A tyrosine on one strand of the Capnocytophaga fimbrial protein sat at the heart of this site, where loops from both chains of the starting antibody Fv met around its ring.

Target: MTKGLLNRIRITNDTVFNFFEDTKGEGAAGISIYNDGQTTLIIDDGTNEEIAPGQYFFVENDIPIINTSFRIRFKKEVGKANNAIMSYIVPIKQAT

Starting Fv: VH: EVQLLESGGGLVQPGGSLRLSCAASGITFDEYDILYWVRQAPGKGLEWIGSIHGGVRIRTYYADSAKGRFTISRDNSKNTLYLQMNSLRAEDTAVYYCARGSILFSPPMALWGQGTLVTVSS VL: DIQMTQSPSSLSASVGDRVTITCQASESVLYNLLAWYQQKPGKAPKLLIYRAKNLQSGVPSRFSGSGSGTDFTLTISSLQPEDFATYYCQQFNQKRDNRITFGGGTKVEIK

Folding the sequences together gives this model.
């Protein structure tokens, strides 16, 4: 089994994550997003999948390491908060 | 040791009310937990009753069999999950389990309590 | 709600046998949010598999999960005495109010 470090990021604005740079080349596994806010979150990957408040998004586990950019956006709504939690694991390599 | 322990079960008459508690030890409930109530009638399968999701905005979800009659709440300062059951019926007779999952990896129920028996009978 | 149909409802097997249990959903289970649990009499369920294919920590490697969409399988490659139990699948429907349904269960008995 691959060991890894859990990372949690709270997101309140439209954002692009570059997992190659953000993990120092190790990539990310087990990516999930929970919409903890009041606005609709959009996975901006060509499909524009919408994640309503209180819903989840998961990356499928057939690909163990993700090492590319990941973009999300929020539908802006007056008086409503953008808030999401993204979680992922950075694999740990043995030093050699 | 990490444990969940249900309490508050017992015998109650139809139309009555009962409050169940689920206390955690060895862990602290936080904003990343999903907490569940699941019941199992004698000799039957598992039935999800409802969930309470952590985070800055508390959200609860209920099975149709519980909606309007049961209320899930939590008190993180007491490290405890609650189930308020009102208007109880004979078909609510079951062992009630609490369970814990996580927003972060997947919602499934990785940690379970031992269960508490609720009997609804005249 | 997504209905989960488990097959068979019961089976008899010998130690060392390969056992296969299936679970069929009435609708596609998005993100493969399907879990498998083991329950022994008088005990709480124990998580075996999450997201269809991932082995929970501390679960023996003879257990494996497979499938996607509507059809899922739990396999025990070589049945051990401690594996005689009832097994449940469970889906999580994040698109419909985070609702959960369990399969009806499969009882694995000693032959």
């Amino acid at each position: 089994m691959t060991k890894g470090l859990l990372n949690r990021i709270r997101i309140t604005n439209d954002t692009v994550f570059n997992f190659f740079e953000d993990t120092k080349g190790e990539g990310a596994a087990g990516i999930s997003i929970y919409n903890d806010g009041q606005t609709t979150l959009i996975i901006d990957d060509g499909t524009n999948e919408e994640i309503a408040p209180g819903q989840y998004f998961f990356v499928e586990n057939d690909i163990p390491i993700i090492n590319t950019s990941f973009r999300i956006r929020f539908k802006k709504e007056v008086g409503k908060a953008n808030n999401a939690i993204m979680s992922y694991i950075v694999p740990i390599k043995q030093a050699t | 040791e990490v444990q969940l322990l249900e309490s508050g079960g017992g015998l109650v008459q139809p139309g009555g009310s009962l409050r169940l508690s689920c206390a955690a030890s060895g862990i602290t409930f936080d904003e990343y937990d999903i907490l569940y109530w699941v019941r199992q009638a004698p000799g039957k399968g598992l039935e999800w009753i409802g969930s309470i999701h952590g985070g800055v905005r508390i959200r609860t979800y209920y099975a149709d069999s519980a909606k309007g009659r049961f209320t899930i709440s939590r008190d993180n300062s007491k490290n405890t999950l609650y189930l308020q059951m009102n208007s109880l019926r004979a078909e609510d007779t079951a062992v009630y389990y609490c369970a814990r999952g996580s927003i972060l990896f997947s919602p499934p129920m990785a940690l379970w309590g031992q269960g508490t028996l609720v009997t609804v009978s005249s | 709600d997504i209905q989960m149909t488990q097959s068979p409802s019961s089976l008899s097997a010998s130690v060392g046998d390969r056992v296969t249990i299936t679970c069929q959903a009435s609708e596609s289970v998005l993100y493969n949010l399907l879990a498998w649990y083991q329950q022994k009499p008088g005990k709480a369920p124990k998580l075996l598999i999450y997201r269809a294919k991932n082995l929970q920590s501390g679960v023996p490697s003879r257990f494996s999960g497979s499938g996607s969409g509507t059809d899922f399988t739990l396999t025990i490659s070589s049945l051990q005495p401690e594996d005689f139990a009832t097994y449940y699948c469970q889906q999580f429907n994040q698109k419909r109010d985070n609702r959960i349904t369990f399969g009806g269960g499969t009882k694995v008995e000693i032959k």

All structures and outcomes here were computed from predicted interfaces, not measured. HC and LC mark the binder's heavy and light chains, each numbered sequentially, and unprefixed residues belong to the target.

## Variant 1: HC 31 and 59

HC p.Glu31Gln with HC p.Arg59Ile took predicted binding down from the parent, initially the starting Fv. HC Glu31 had formed a salt bridge with Arg10, while HC Arg59 had paired with Asp36 and hydrogen-bonded to Tyr34 and the Gly37 backbone. No reliable pose emerged, but isoleucine could not have supplied that polar network.

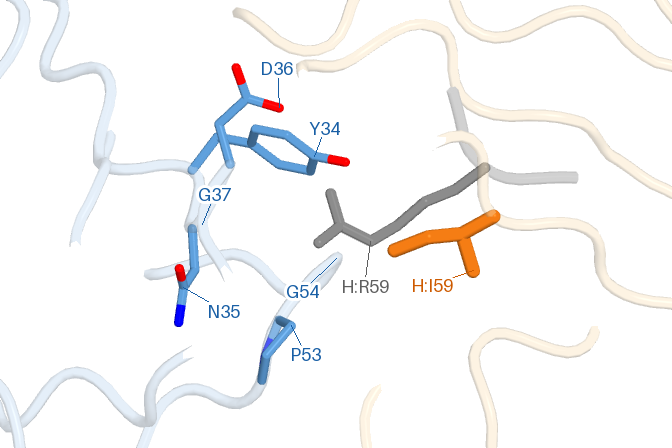
HC p.Arg59Ile near Tyr34, Asp36 and Gly37, with the old side chain gray, the new one orange and target residues blue. Here and below, any dashes link polar atoms that lie close in one sampled model; the text goes by what most predictions agree on, which may be fewer bonds.

## Variant 2: HC 55 and 107

Together, HC p.Gly55Arg and HC p.Pro107Asp decreased modelled affinity. The glycine had grazed Asp36, and the proline, in CDR-H3, had rested against Phe58. The new complex was too uncertain to show which mutation mattered.

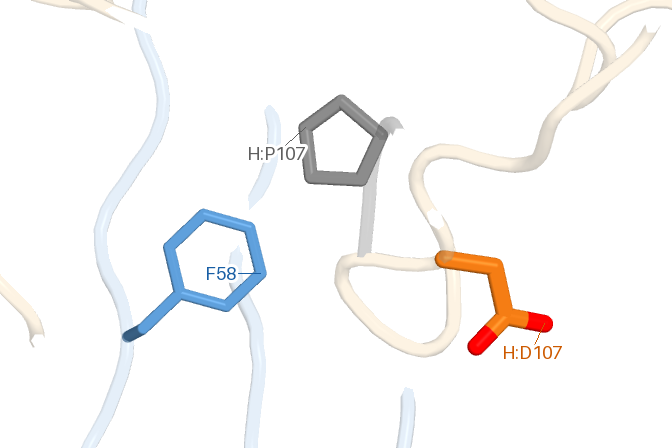
HC p.Pro107Asp beside Phe58, overlaid on the parent's pose.

## Variant 3: HC 56 and LC 33

On this prediction, HC p.Val56Glu with LC p.Leu33Phe made binding little different, so the parent stayed. The glutamate kept the backbone hydrogen bond to Asp36, adding a salt bridge to Arg10 and a hydrogen bond to Asn83. However, LC Phe33 only brushed Phe58, where leucine had packed, and HC Pro107 lost its hold on that ring. Polar gains may have offset lost packing.

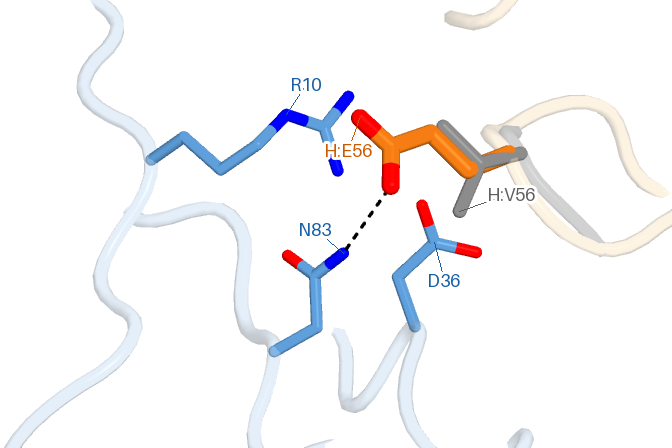
HC p.Val56Glu with Arg10, Asp36 and Asn83.

## Variant 4: HC 56 and LC 33

HC p.Val56Pro with LC p.Leu33Pro sent computed binding sharply down. The parent's backbone bond to Asp36 and packing on Phe58 could not be followed into a trustworthy structure. Proline lacks an amide hydrogen and restricts the backbone, so either loop may have been distorted.

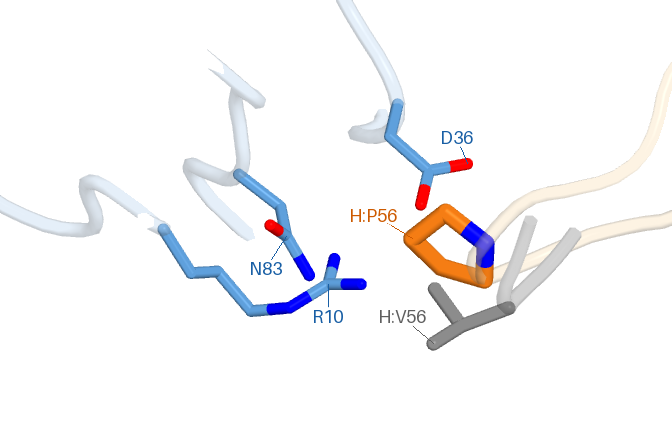
HC p.Val56Pro on the parent's pose, near Arg10, Asp36 and Asn83.

## Variant 5: HC 34 and LC 92

Combining HC p.Ile34Tyr and LC p.Phe92Trp greatly decreased predicted affinity. Both original side chains had packed against Tyr56, the central tyrosine. Larger aromatics probably crowded it, though there was no dependable pose to confirm this.

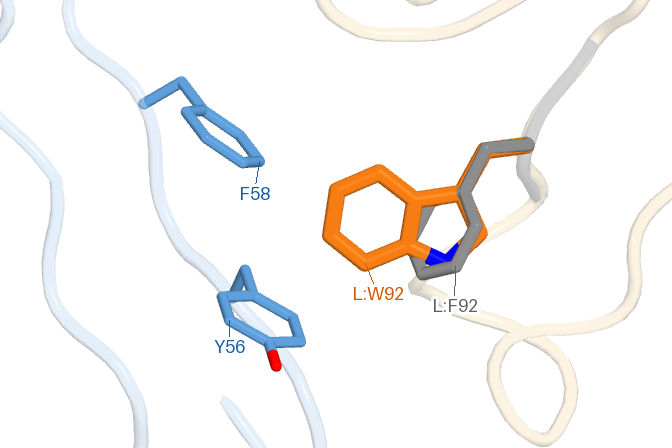
LC p.Phe92Trp beside Tyr56 and Phe58.

## Variant 6: HC 103 and LC 98

As modelled, HC p.Ile103Ser with LC p.Asn98Arg made binding much weaker. HC Ile103 had lain against Tyr34 and Tyr56, while LC Asn98 had touched Tyr56 and hydrogen-bonded to the Gly54 backbone. The new arrangement was unresolved, but serine offers little nonpolar surface, and arginine may have been too long.

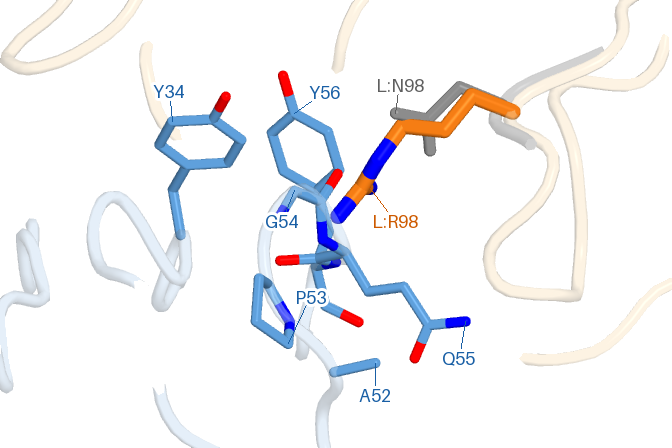
LC p.Asn98Arg on the parent's pose, near Gly54, Gln55 and Tyr56.

## Variant 7: HC 107 and LC 95

HC p.Pro107Trp with LC p.Lys95Ala brought expected binding far down, leaving no credible pose. Alanine could not keep the lysine's salt bridge to Glu49 or its side-chain bond to the Glu50 backbone. Tryptophan may also have overfilled the proline's place beside Phe58.

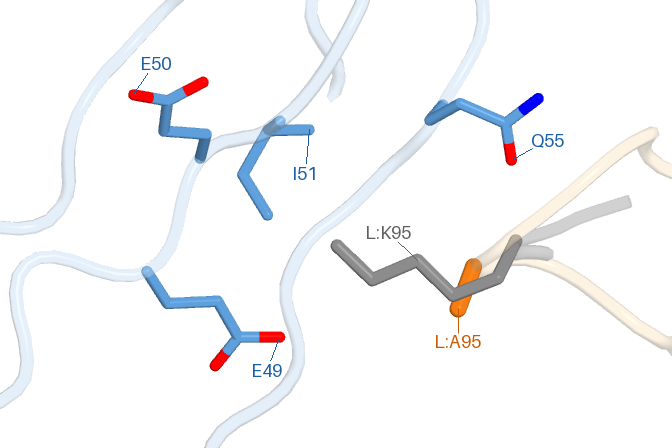
LC p.Lys95Ala with Glu49, Glu50 and Gln55.

## Variant 8: HC 34 and LC 98

Pairing HC p.Ile34Tyr with LC p.Asn98Gln steeply decreased computed affinity. Both positions had bordered Tyr56, and their new contacts could not be assigned. A second loss with HC Tyr34 suggested crowding, although the longer glutamine could also have misplaced the amide that bonded to Gly54.

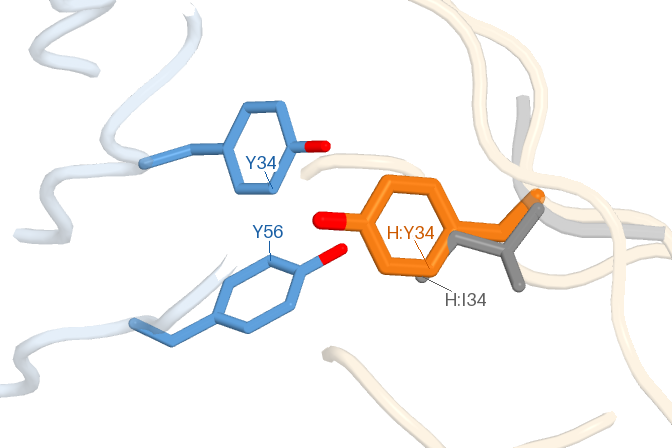
HC p.Ile34Tyr on the parent's pose, beside Tyr34 and Tyr56.

## Variant 9: LC 30 and 53

LC p.Leu30Trp with LC p.Lys53Glu was predicted to make binding weaker. Neither original residue had touched the target consistently, and the variant could not be placed reliably, so contacts did not explain the result.

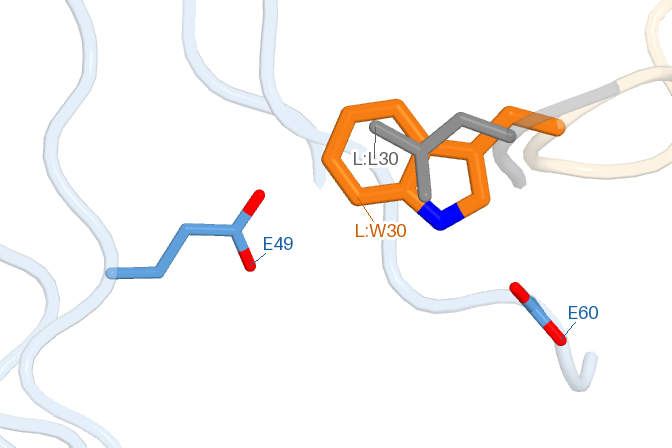
LC p.Leu30Trp with Glu49 and Glu60.

## Variant 10: HC 103 and 107

HC p.Ile103Leu with HC p.Pro107Leu moved predicted binding up, and both were carried forward. HC Leu103 still packed against Tyr34 and Tyr56, while HC Leu107 reached Tyr56 as well as Phe58. Elsewhere, LC Tyr31 gained packing on Glu49 and HC Leu104 lost it on Arg8. The leucines plausibly fitted CDR-H3 better to this aromatic patch, though neither was tested alone.

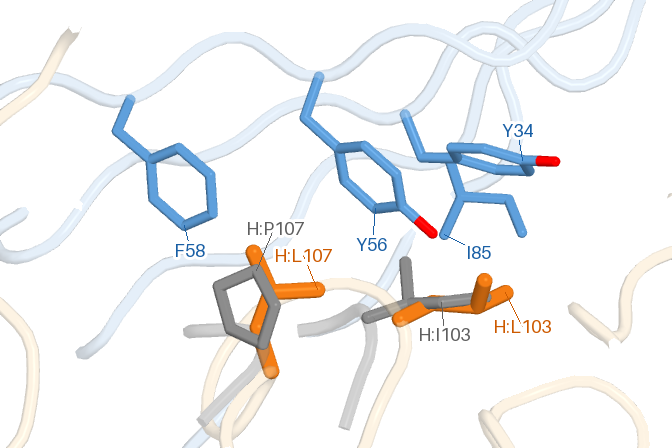
HC p.Ile103Leu and HC p.Pro107Leu among Tyr34, Tyr56 and Phe58.

## Variant 11: HC 32 and LC 94

Together, HC p.Tyr32Glu and LC p.Gln94Thr increased modelled affinity, giving a new parent. HC Tyr32 had leaned on Arg8 and Ile85; glutamate gave up Ile85 but kept Arg8 and formed a salt bridge with it. LC Thr94 retained the hydrogen bond to the Tyr56 backbone and shifted its packing from Gln55 to Tyr56. Either charge pairing or the compact threonine could have helped.

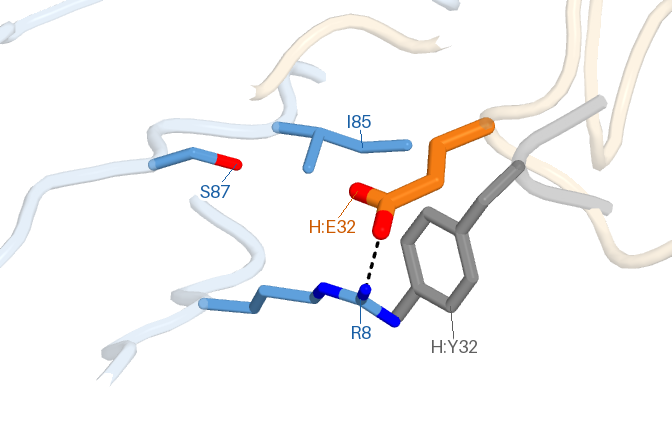
HC p.Tyr32Glu with Arg8, Ile85 and Ser87.

## Variant 12: HC 57 and LC 31

On this prediction, HC p.Arg57Lys with LC p.Tyr31Asn made binding far weaker. HC Arg57 had contacted Asp36 and Gln38. LC Tyr31 had stretched across Glu49, Phe57, Phe58 and Glu60, hydrogen-bonding to both glutamates. The resulting pose was uncertain, but asparagine seemed too small to cover that surface.

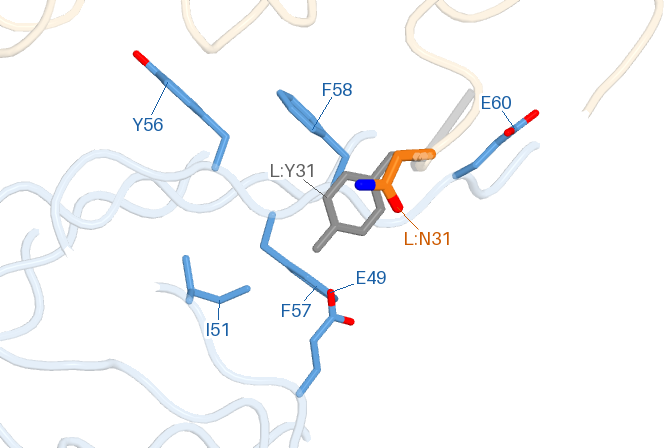
LC p.Tyr31Asn with Glu49, Phe57, Phe58 and Glu60.

## Variant 13: HC 30 and 31

HC p.Asp30Thr with HC p.Glu31Ile left computed binding about flat, and neither was kept. HC 30 lost a glancing contact with Arg8, and the salt bridge from HC 31 to Arg10 dwindled to a faint touch. That bridge therefore appeared dispensable in this parent.

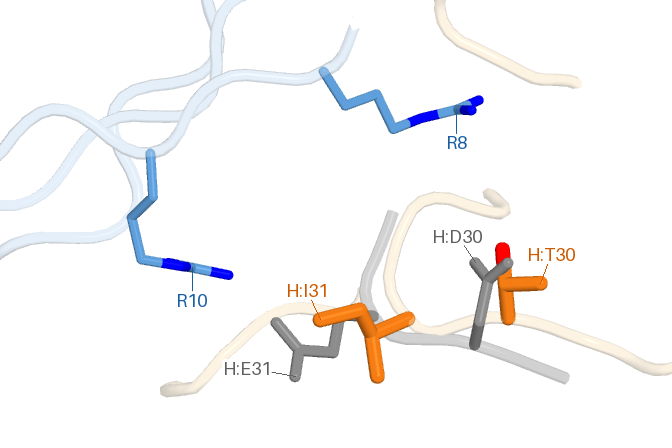
HC p.Glu31Ile and HC p.Asp30Thr near Arg8 and Arg10.

## Variant 14: HC 30 and 107

Combining HC p.Asp30Glu and HC p.Leu107Asp did not appreciably alter predicted affinity, and the parent stood. Neither new residue engaged the target steadily, so the leucine's packing on Tyr56 and Phe58 disappeared. LC Tyr31 also lost its backbone bond to Glu60. The contacts did not explain this tolerance, which cautioned against crediting HC Leu107 for the earlier gain.

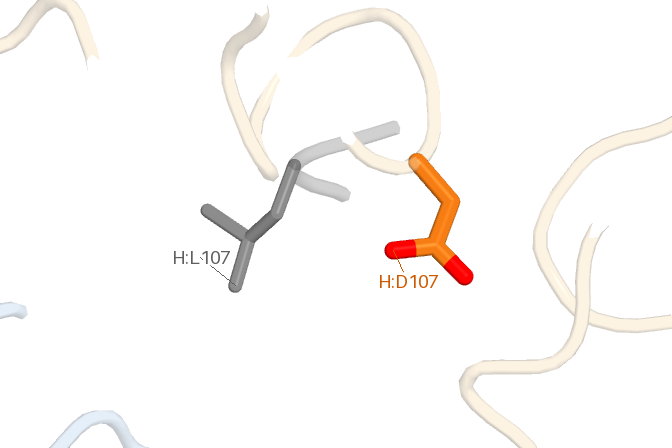
HC p.Leu107Asp, with the parent laid onto the new pose and no target residue near enough to draw.

## Variant 15: HC 54 and LC 31

As modelled, HC p.Gly54Asp with LC p.Tyr31Gln made binding much weaker. The glycine had skimmed Tyr34 and Asp36, whereas aspartate held no lasting contact, perhaps repelled by Asp36. LC Gln31 packed on Phe57 and bonded to the Phe58 backbone but lost both glutamates, apparently a poor substitute for the broad ring.

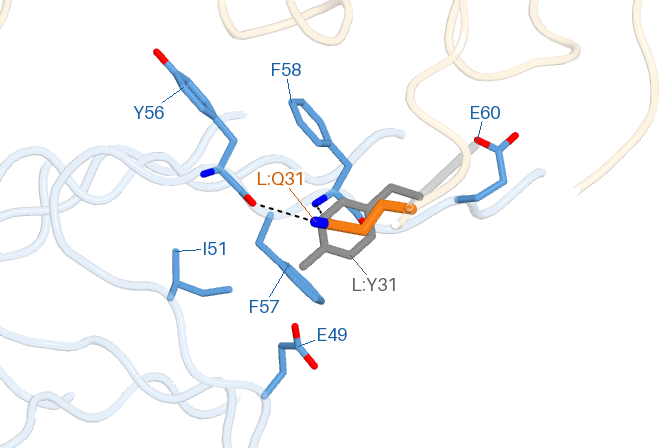
LC p.Tyr31Gln with Glu49, Phe57, Phe58 and Glu60.

## Variant 16: LC 51 and 94

LC p.Arg51Val with LC p.Thr94His drove expected binding far down. Valine removed the charge that had paired with Asp62, and histidine may have been too bulky for the threonine's place against Tyr56. Without a convincing pose, both explanations remained open.

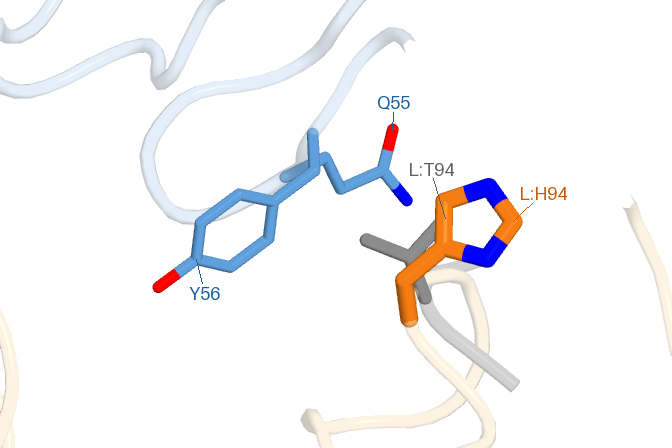
LC p.Thr94His beside Gln55 and Tyr56.

## Variant 17: HC 103 and LC 31

Together, HC p.Leu103Tyr and LC p.Tyr31Asp greatly decreased computed affinity. In this parent, HC Leu103 had nestled among Ser32, Tyr34, Tyr56, Ile85 and Ser87; tyrosine kept only Tyr56. LC Asp31 merely grazed Phe58. LC Thr94 lost its bond to Tyr56, although LC Lys95 regained a salt bridge to Glu49. Excess bulk at HC 103 and an acid near the target's glutamates were both plausible causes.

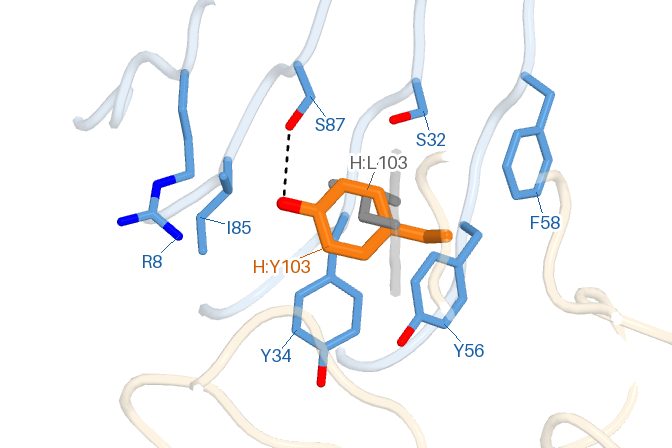
HC p.Leu103Tyr among Ser32, Tyr34, Tyr56, Ile85 and Ser87.

## Variant 18: LC 32 and 56

LC p.Asn32Gln with LC p.Gln56Glu was predicted to make binding stronger, and both were kept. Where asparagine had scarcely reached Glu60, LC Gln32 packed against it and made a backbone hydrogen bond. LC 56 had no stable target contact before or after, and HC Leu104 lost packing on Leu6. The Glu60 contact was the likelier explanation, though it was never isolated.

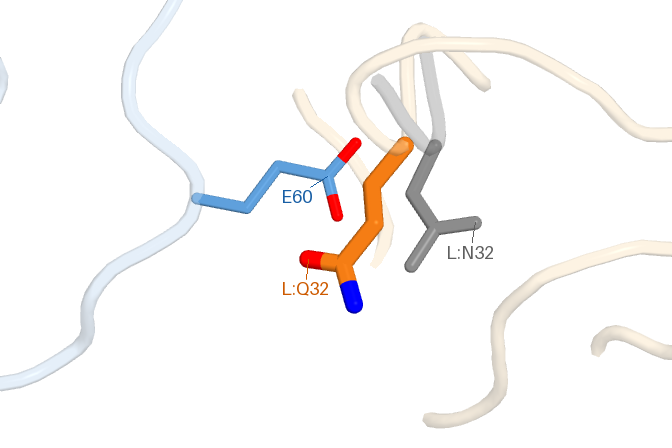
LC p.Asn32Gln beside Glu60.

## The final design

Variant 18 was the best overall, with predicted binding far above the start and an interface modelled with moderate confidence. It carried HC p.Tyr32Glu, p.Ile103Leu and p.Pro107Leu, with LC p.Asn32Gln, p.Gln56Glu and p.Gln94Thr.

Final Fv: VH: EVQLLESGGGLVQPGGSLRLSCAASGITFDEEDILYWVRQAPGKGLEWIGSIHGGVRIRTYYADSAKGRFTISRDNSKNTLYLQMNSLRAEDTAVYYCARGSLLFSLPMALWGQGTLVTVSS VL: DIQMTQSPSSLSASVGDRVTITCQASESVLYQLLAWYQQKPGKAPKLLIYRAKNLESGVPSRFSGSGSGTDFTLTISSLQPEDFATYYCQQFNTKRDNRITFGGGTKVEIK

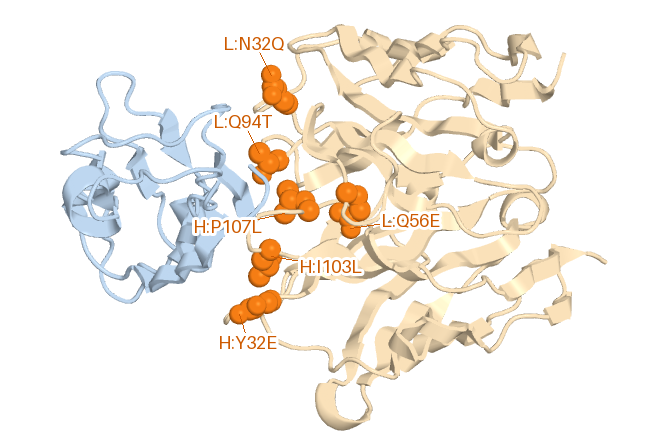
The final complex, with the target pale blue, the binder pale orange and side chains changed from the start as orange spheres.

Because mutations came in pairs, preferences at single positions remained inferences. The predictions favored a close fit around Tyr56 and Tyr34: aliphatic residues at HC 34 and HC 103, phenylalanine at LC 92, and compact polar residues at LC 94 and LC 98. HC 107 accommodated leucine but did not appear to require it.

Around that core, they favored tyrosine at LC 31 spanning Glu49 and the Phe57 and Phe58 pair, glutamine at LC 32 against Glu60, and an acid at HC 32 facing Arg8, with the basic HC Arg59, LC Arg51 and LC Lys95 retained. They disfavored larger rings around Tyr56, smaller polar replacements for LC Tyr31, and prolines placed together at HC 56 and LC 33.